# Shaping a nanobody against the core-binding domain of XerD

An arginine stood out from a helix in the middle of the site, with a long, partly greasy stem and a positively charged tip. It belonged to the core-binding domain of XerD, a tyrosine recombinase from Chlorobaculum tepidum, the target of this series of nanobody variants. Every structure and binding effect here is a model's prediction, and none is an experimental result.

Target sequence: EPWRKTLETFLNYLTLERNFSGNTRASYLNDLGRYLAWLHECGVKPEEAAPGDIRKFIQELHEIGLEASSIARNISAIRSFHKFLL

Starting nanobody: QVQLVETGGGLVQPGGSLRLSCTASGFSILFAYMNWVRQAPGKGLEWLSLISGTGGEISYADSVKGRFTISRDNAKNTLYLQMNSLQPDDTAVYFCARAVLPKRGDPIASILHWGQGTQVTVSS

Predicted starting complex, target first:
Amino acid sequence: EPWRKTLETFLNYLTLERNFSGNTRASYLNDLGRYLAWLHECGVKPEEAAPGDIRKFIQELHEIGLEASSIARNISAIRSFHKFLL
Amino acid sequence: QVQLVETGGGLVQPGGSLRLSCTASGFSILFAYMNWVRQAPGKGLEWLSLISGTGGEISYADSVKGRFTISRDNAKNTLYLQMNSLQPDDTAVYFCARAVLPKRGDPIASILHWGQGTQVTVSS
Repeated sequence: EPWRKTLETFLNYLTLERNFSGNTRASYLNDLGRYLAWLHECGVKPEEAAPGDIRKFIQELHEIGLEASSIARNISAIRSFHKFLL
Repeated sequence: QVQLVETGGGLVQPGGSLRLSCTASGFSILFAYMNWVRQAPGKGLEWLSLISGTGGEISYADSVKGRFTISRDNAKNTLYLQMNSLQPDDTAVYFCARAVLPKRGDPIASILHWGQGTQVTVSS
């Protein structure tokens, strides 16, 4: 995955600089890995994702039946990742 | 690039069991919905099962519920299908398949990558 190194850099940042737990790191890896895989298949680079791309992804998570708490966790992870990319 | 390689097919007697394996390369199955699909001789594709990247979501077609079990080993990047109580109607080529998100109501439509398939023959 071309996005894999960027994701791992972000997760290492969170672990080392922000003192994130191993469980939080694993949750972010799973959630963001799915999001970035989805962007890749849509032909969208992470640094070029628009708010509309993110809304579409969240809509698709809702349609496959993820609970509201899981969707909220995805939104938080995606927001934090994109803040890191700036 | 993305490759899916199925193994474990073969000839088995009715009532027997087989375990299929699918080794993935070029992506991590942790980030995918992995599927099993089969095609019987002269028939169309039949979706059988899916499993989410974490294993928290598992679904089966009615035709195989209770007899087939999908599982995964993320450390080996490998998908499995345990098939029990096999009958001649289970004779088919079995495909491992990758999707990023399933399409509700039409999981085959969501499949982006296919393995080469492995033959399972159930015959006395």

Residues are numbered sequentially along each chain, without an antibody numbering scheme. In the starting complex, the binder's Phe31 in CDR1 lay among target Trp3, Arg4, Leu29 and Gly33. From CDR3, Leu101 rested against that central arginine, Arg34, along with target Trp38, Phe57 and Glu60, while CDR2 touched target Asn30. Each mutant was made from the best design so far, called the parent, and compared with it.

1. T54D, in CDR2, gave a slight predicted gain and became the parent. The aspartate lay against target Asn30 just as the threonine had, so the local contact did not explain the difference. Elsewhere, binder Tyr33 picked up a hydrogen bond to target Arg34, which suggested an indirect benefit.

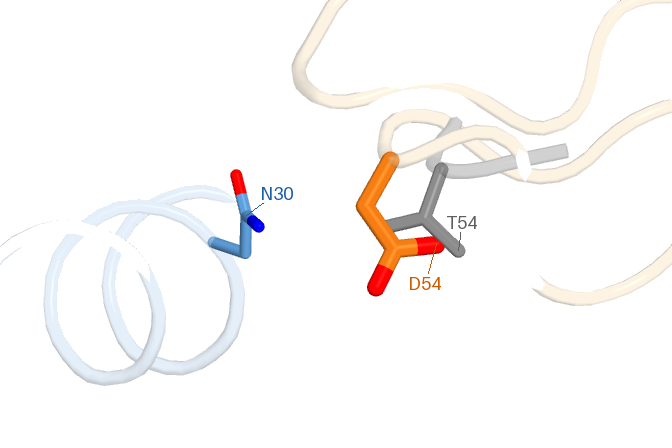
T54D beside target Asn30, with the old side chain in gray, the new one in orange and the target in blue. The close-ups each come from a single predicted structure, whose polar contacts are dashed; some don't hold up in repeat predictions, and the text doesn't count them.

2. S52Y in CDR2 and L112T in CDR3 were together expected to help, and both were carried forward. Ser52 had made no lasting contact, whereas the tyrosine lay against target Asn30 and Arg34 and hydrogen-bonded to their backbone. Binder Tyr33 also settled against Arg34, and Asp54 bonded to Asn30. Thr112 gave up the leucine's contact with target Glu41. The added ring was a plausible cause, but this mutant could not separate the two substitutions.

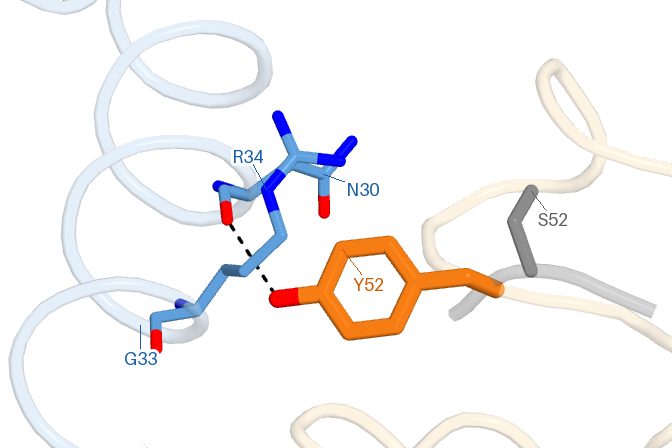
S52Y with target Asn30, Gly33 and Arg34.

3. L30I, in CDR1, left the prediction about level, and the parent stayed. The leucine had only grazed target Arg4, Leu29 and Asn30, and isoleucine grazed the first two. With so little contact, the branching of the side chain probably mattered little. New hydrogen bonds from binder Ser28 to target Glu1 and Arg4 brought no net advantage.

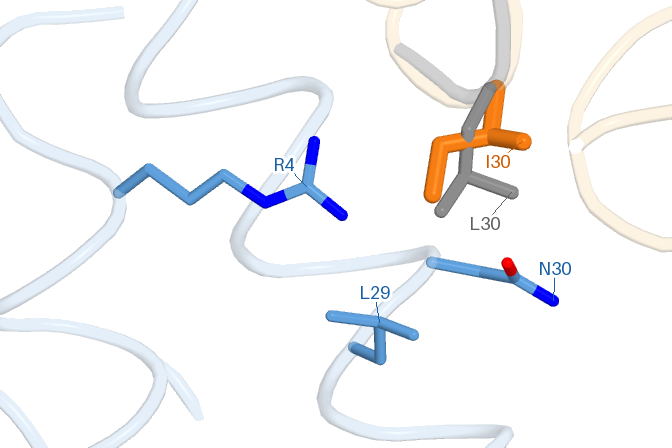
L30I near target Arg4, Leu29 and Asn30.

4. F27K, also in CDR1, made no real predicted difference and was not kept. Phenylalanine had brushed target Glu1, and lysine brushed Glu1 and His40 without forming a salt bridge. Elsewhere, binder Lys103 paired with target Glu60 while binder Ser28 lost its backbone hydrogen bond to Glu1. Position 27 seemed too peripheral for its charge to count.

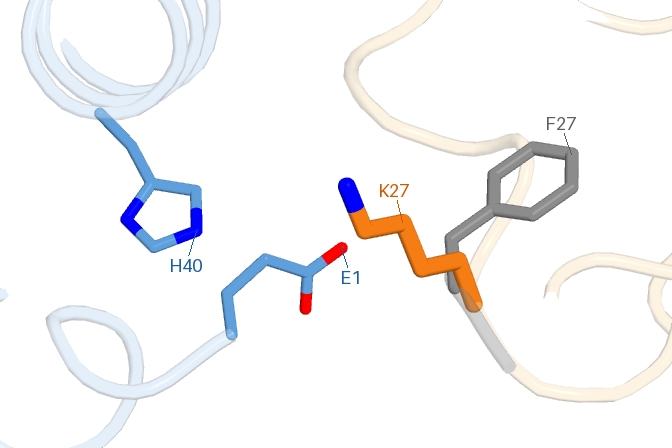
F27K alongside target Glu1 and His40.

5. E57G, in CDR2, was a predicted loss. The glutamate had formed a salt bridge with target Arg34, and glycine had no side chain to replace it. Binder Tyr52 also lost its packing against target Asn30 and Arg34, and Asp54 its hydrogen bond to Asn30. The negative charge may have held the arginine where the rest of the loop could meet it.

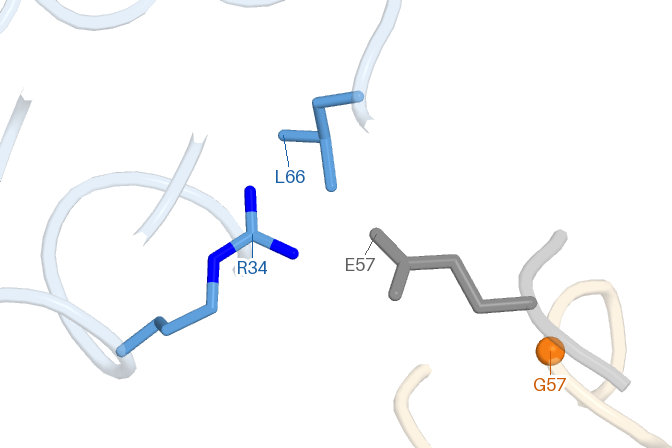
E57G with target Arg34 and Leu66.

6. Y33P, in CDR1, was expected to hurt badly. Tyrosine had both leaned on target Arg34 and hydrogen-bonded to it, while proline made no stable contact. The nanobody shifted on the target, and binder Ser28 and Phe31 lost contacts with target Glu1 and Arg4, respectively. Besides removing the ring and hydroxyl, proline may have distorted the backbone at the end of the loop.

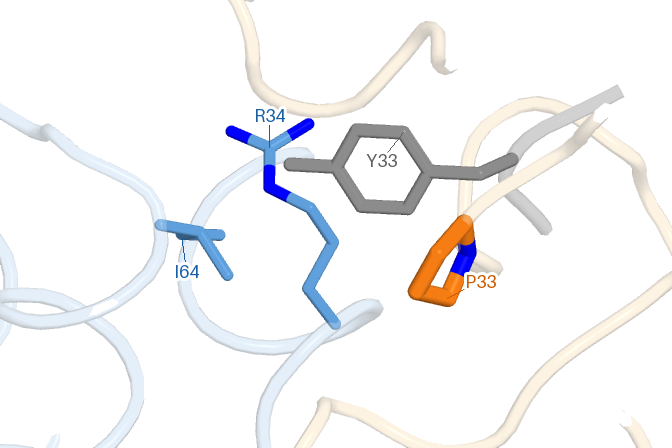
Y33P with target Arg34 and Ile64.

7. Returning to serine with Y52S produced a predicted loss. The short CDR2 side chain kept none of the tyrosine's contacts with target Asn30 and Arg34. Binder Tyr33 also let go of Arg34, and Asp54 lost its bond to Asn30. Because Thr112 remained, this mutant isolated the value of Tyr52, which appeared to support its neighbours' contacts as well as its own.

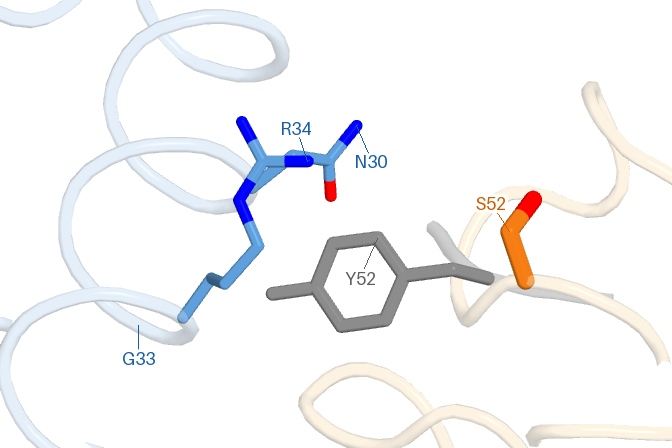
Y52S beside target Asn30, Gly33 and Arg34.

8. Y52T, at the same position, brought a large predicted loss. Like serine, threonine failed to hold the target, and the same contacts from binder Tyr33 and Asp54 disappeared. A hydroxyl on a short side chain was apparently no substitute for the ring. The contacts did not show why threonine fared worse than serine.

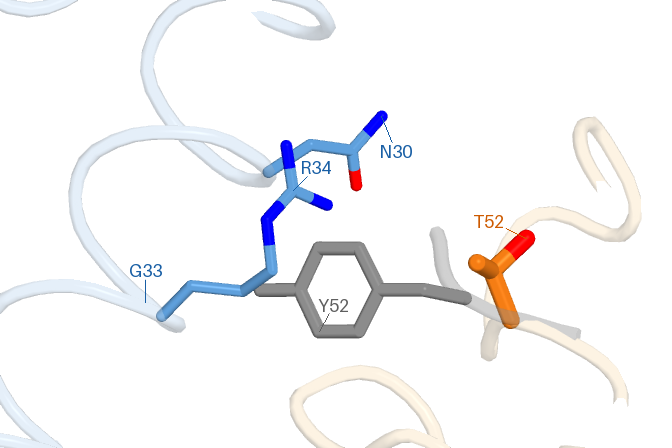
Y52T beside target Asn30, Gly33 and Arg34.

9. In CDR3, P102F was expected to hurt. Proline had sat against target Ile64, which the larger phenylalanine only skimmed. Binder Arg104 gained a hydrogen bond to the Ile64 backbone, but Tyr52 lost its packing against target Asn30. Proline's compact, rigid ring probably suited this part of the loop better than extra hydrophobic bulk did.

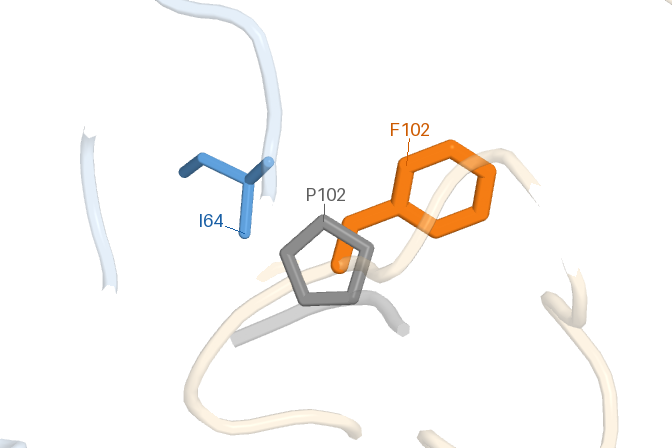
P102F next to target Ile64.

10. Combining D54A in CDR2 with V100I in CDR3 led to a predicted loss. Alanine replaced the aspartate's side-chain hydrogen bond to target Asn30 with a backbone one, and isoleucine touched target Trp38 and Glu41 as valine had. Target Arg34 lost its packing with binder Tyr33 and Tyr52 and its salt bridge with Glu57. That may have outweighed new salt bridges from binder Lys103 to target Glu60 and Glu63, though neither substitution could be blamed alone.

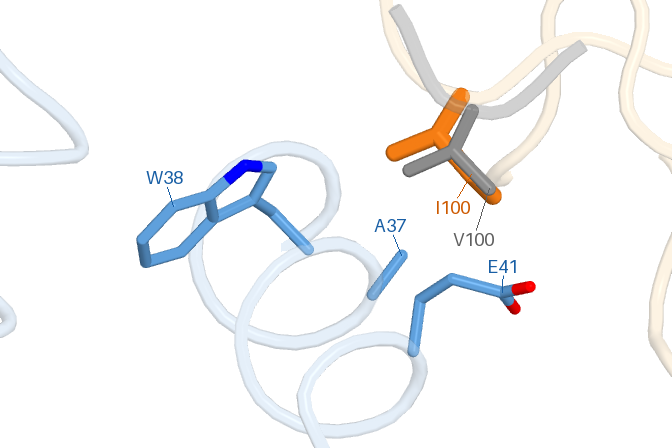
V100I with target Ala37, Trp38 and Glu41.

11. L30E in CDR1 and K103R in CDR3 came out about even in the prediction, so neither was kept. Glutamate turned the leucine's glancing contact into a salt bridge with target Arg4, while position 103 had no lasting contact as either residue. Binder Phe31 came away from Arg4, however, and Asp54 lost its bond to target Asn30. The new charge pair may simply have traded one interaction for others.

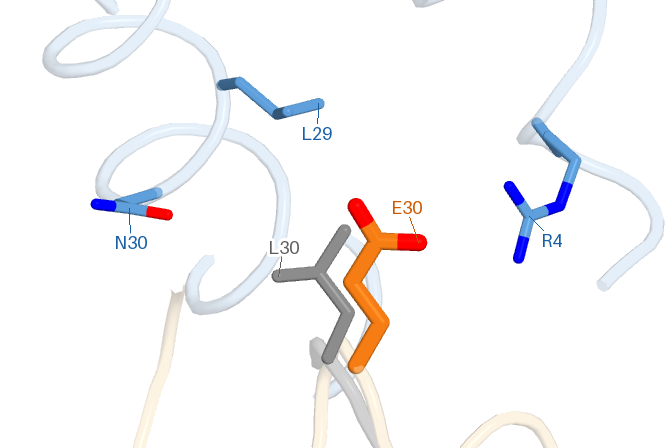
L30E near target Arg4, Leu29 and Asn30.

12. D54S, in CDR2, was expected neither to help nor to hurt, and the parent stood. Serine preserved the hydrogen bond to target Asn30 and added another through its backbone. A negative charge therefore seemed unnecessary at this position, where a small, neutral polar residue served about equally well.

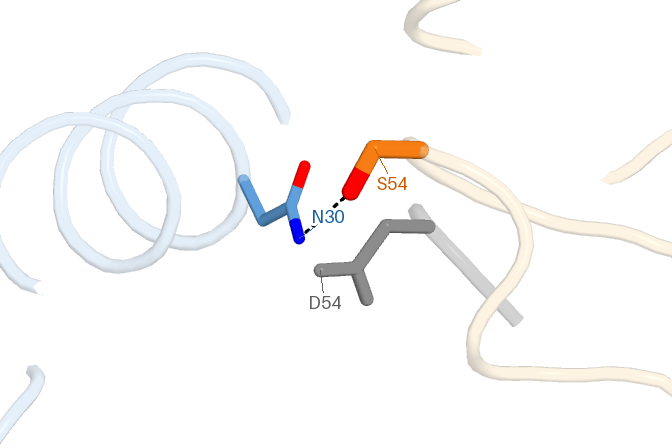
D54S next to target Asn30.

13. With Y33W in CDR1, the predicted loss was large. Tryptophan still lay against target Arg34 and also reached Ile64, but the tyrosine's hydrogen bond to the arginine was gone. In CDR3, Val100 and Leu101 both lost contact with target Trp38. Taken with the proline result, this suggested that the position needed tyrosine's particular size and hydroxyl, and that a bigger ring disturbed the packing nearby.

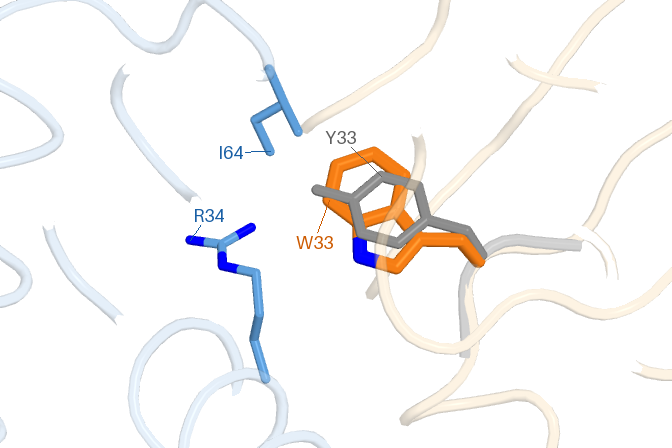
Y33W with target Arg34 and Ile64.

14. G53N, in CDR2, was expected to hurt. Glycine had scarcely reached target Asn30, whereas the new asparagine pressed against it and formed a hydrogen bond. Its neighbours paid for this: binder Tyr52 lost its packing on Asn30 and its bond to the target Arg34 backbone, and Asp54 lost its bond to Asn30. The added side chain seemed to crowd an occupied spot.

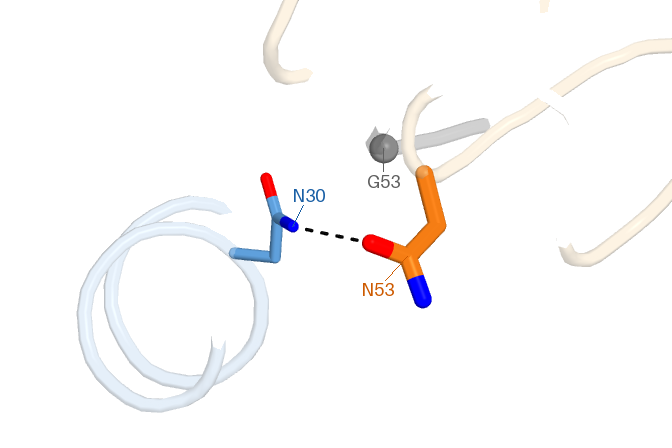
G53N beside target Asn30.

15. G53T, at the same position, registered a predicted loss. Threonine made firmer contact with target Asn30 than glycine had, and again binder Tyr52 lost its packing there and Asp54 its hydrogen bond. Two different side chains had caused similar trouble, so glycine probably supplied either the room or the backbone flexibility that this turn needed.

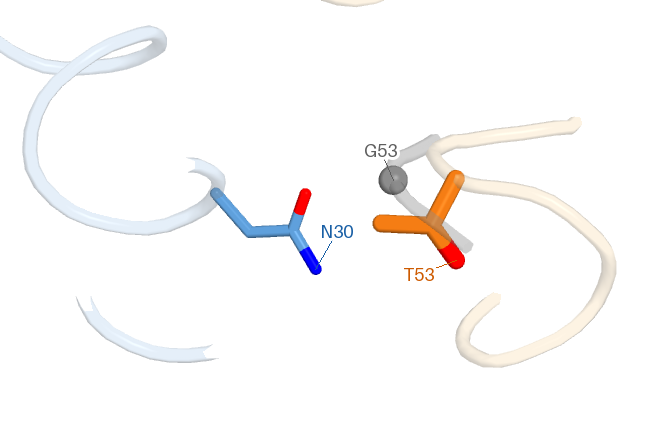
G53T beside target Asn30.

16. A32Y, in CDR1, delivered a predicted gain and became the new parent. Alanine had made no lasting contact, but tyrosine reached target Ala37, whose small methyl group offered a surface for the ring. Next door, binder Phe31 added a contact with target Glu1. The benefit likely came from enlarging the interface without displacing anything.

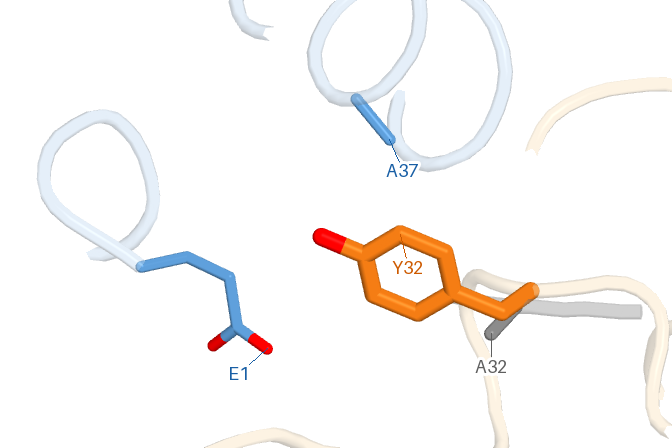
A32Y with target Glu1 and Ala37.

17. Y52F in CDR2, paired with D106N in CDR3, left the prediction essentially unchanged, and the parent was retained. Phenylalanine stayed against target Arg34 but gave up the tyrosine's hydrogen bonds and its packing on target Asn30. Position 106 had no steady contact either way, while binder Tyr33 and Glu57 gained contacts with target Ile64 and Leu66, respectively. Beside the serine and threonine mutants, this suggested that the ring mattered more than the hydroxyl at position 52, although the second substitution left some doubt.

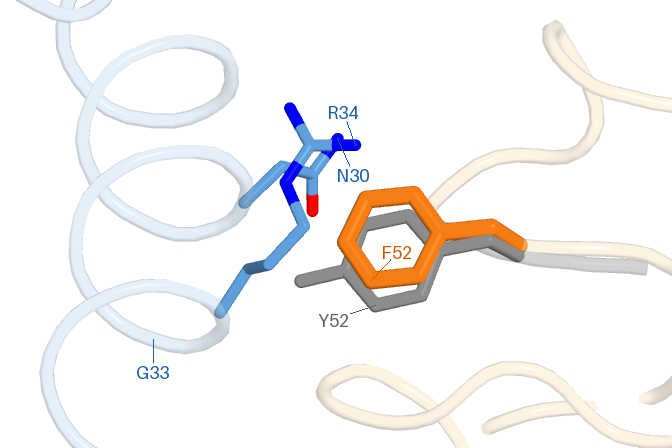
Y52F with target Asn30, Gly33 and Arg34.

The best design overall was mutant 16, carrying A32Y, S52Y, T54D and L112T. It represented a large predicted gain over the starting nanobody, and its interface was modelled with confidence.

Final nanobody: QVQLVETGGGLVQPGGSLRLSCTASGFSILFYYMNWVRQAPGKGLEWLSLIYGDGGEISYADSVKGRFTISRDNAKNTLYLQMNSLQPDDTAVYFCARAVLPKRGDPIASITHWGQGTQVTVSS

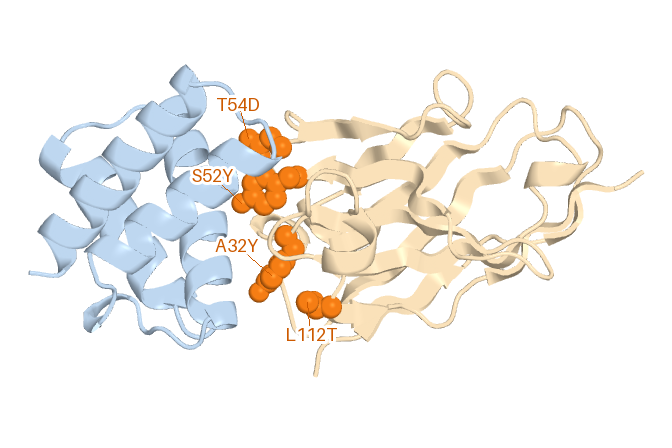
The whole final complex, with the target in pale blue, the binder in pale orange and the side chains that differ from the start as orange spheres.

Above all, the predictions favored a binder that surrounded target Arg34, with a tyrosine at 33 to pack and hydrogen-bond, an aromatic ring at 52 and a glutamate at 57 to meet the charge. Facing target Asn30, they favored glycine at binder position 53 and a small polar residue, aspartate or serine, at 54. In CDR1, Phe31 covered the patch around target Trp3 and Leu29, and a tyrosine at 32 extended the contact to target Ala37. CDR3 supplied compact hydrophobic residues, with Val100 and Leu101 on target Trp38 and Pro102 on target Ile64, although Phe31 and Leu101 were never varied.

Binder positions 27 and 30 tolerated the changes tried without rewarding them. The predictions argued against short side chains at 52, proline or tryptophan at 33, glycine at 57, and added bulk at 53 or 102. New contacts tended to be a poor bargain when they cost existing ones around the target's Asn30 and Arg34.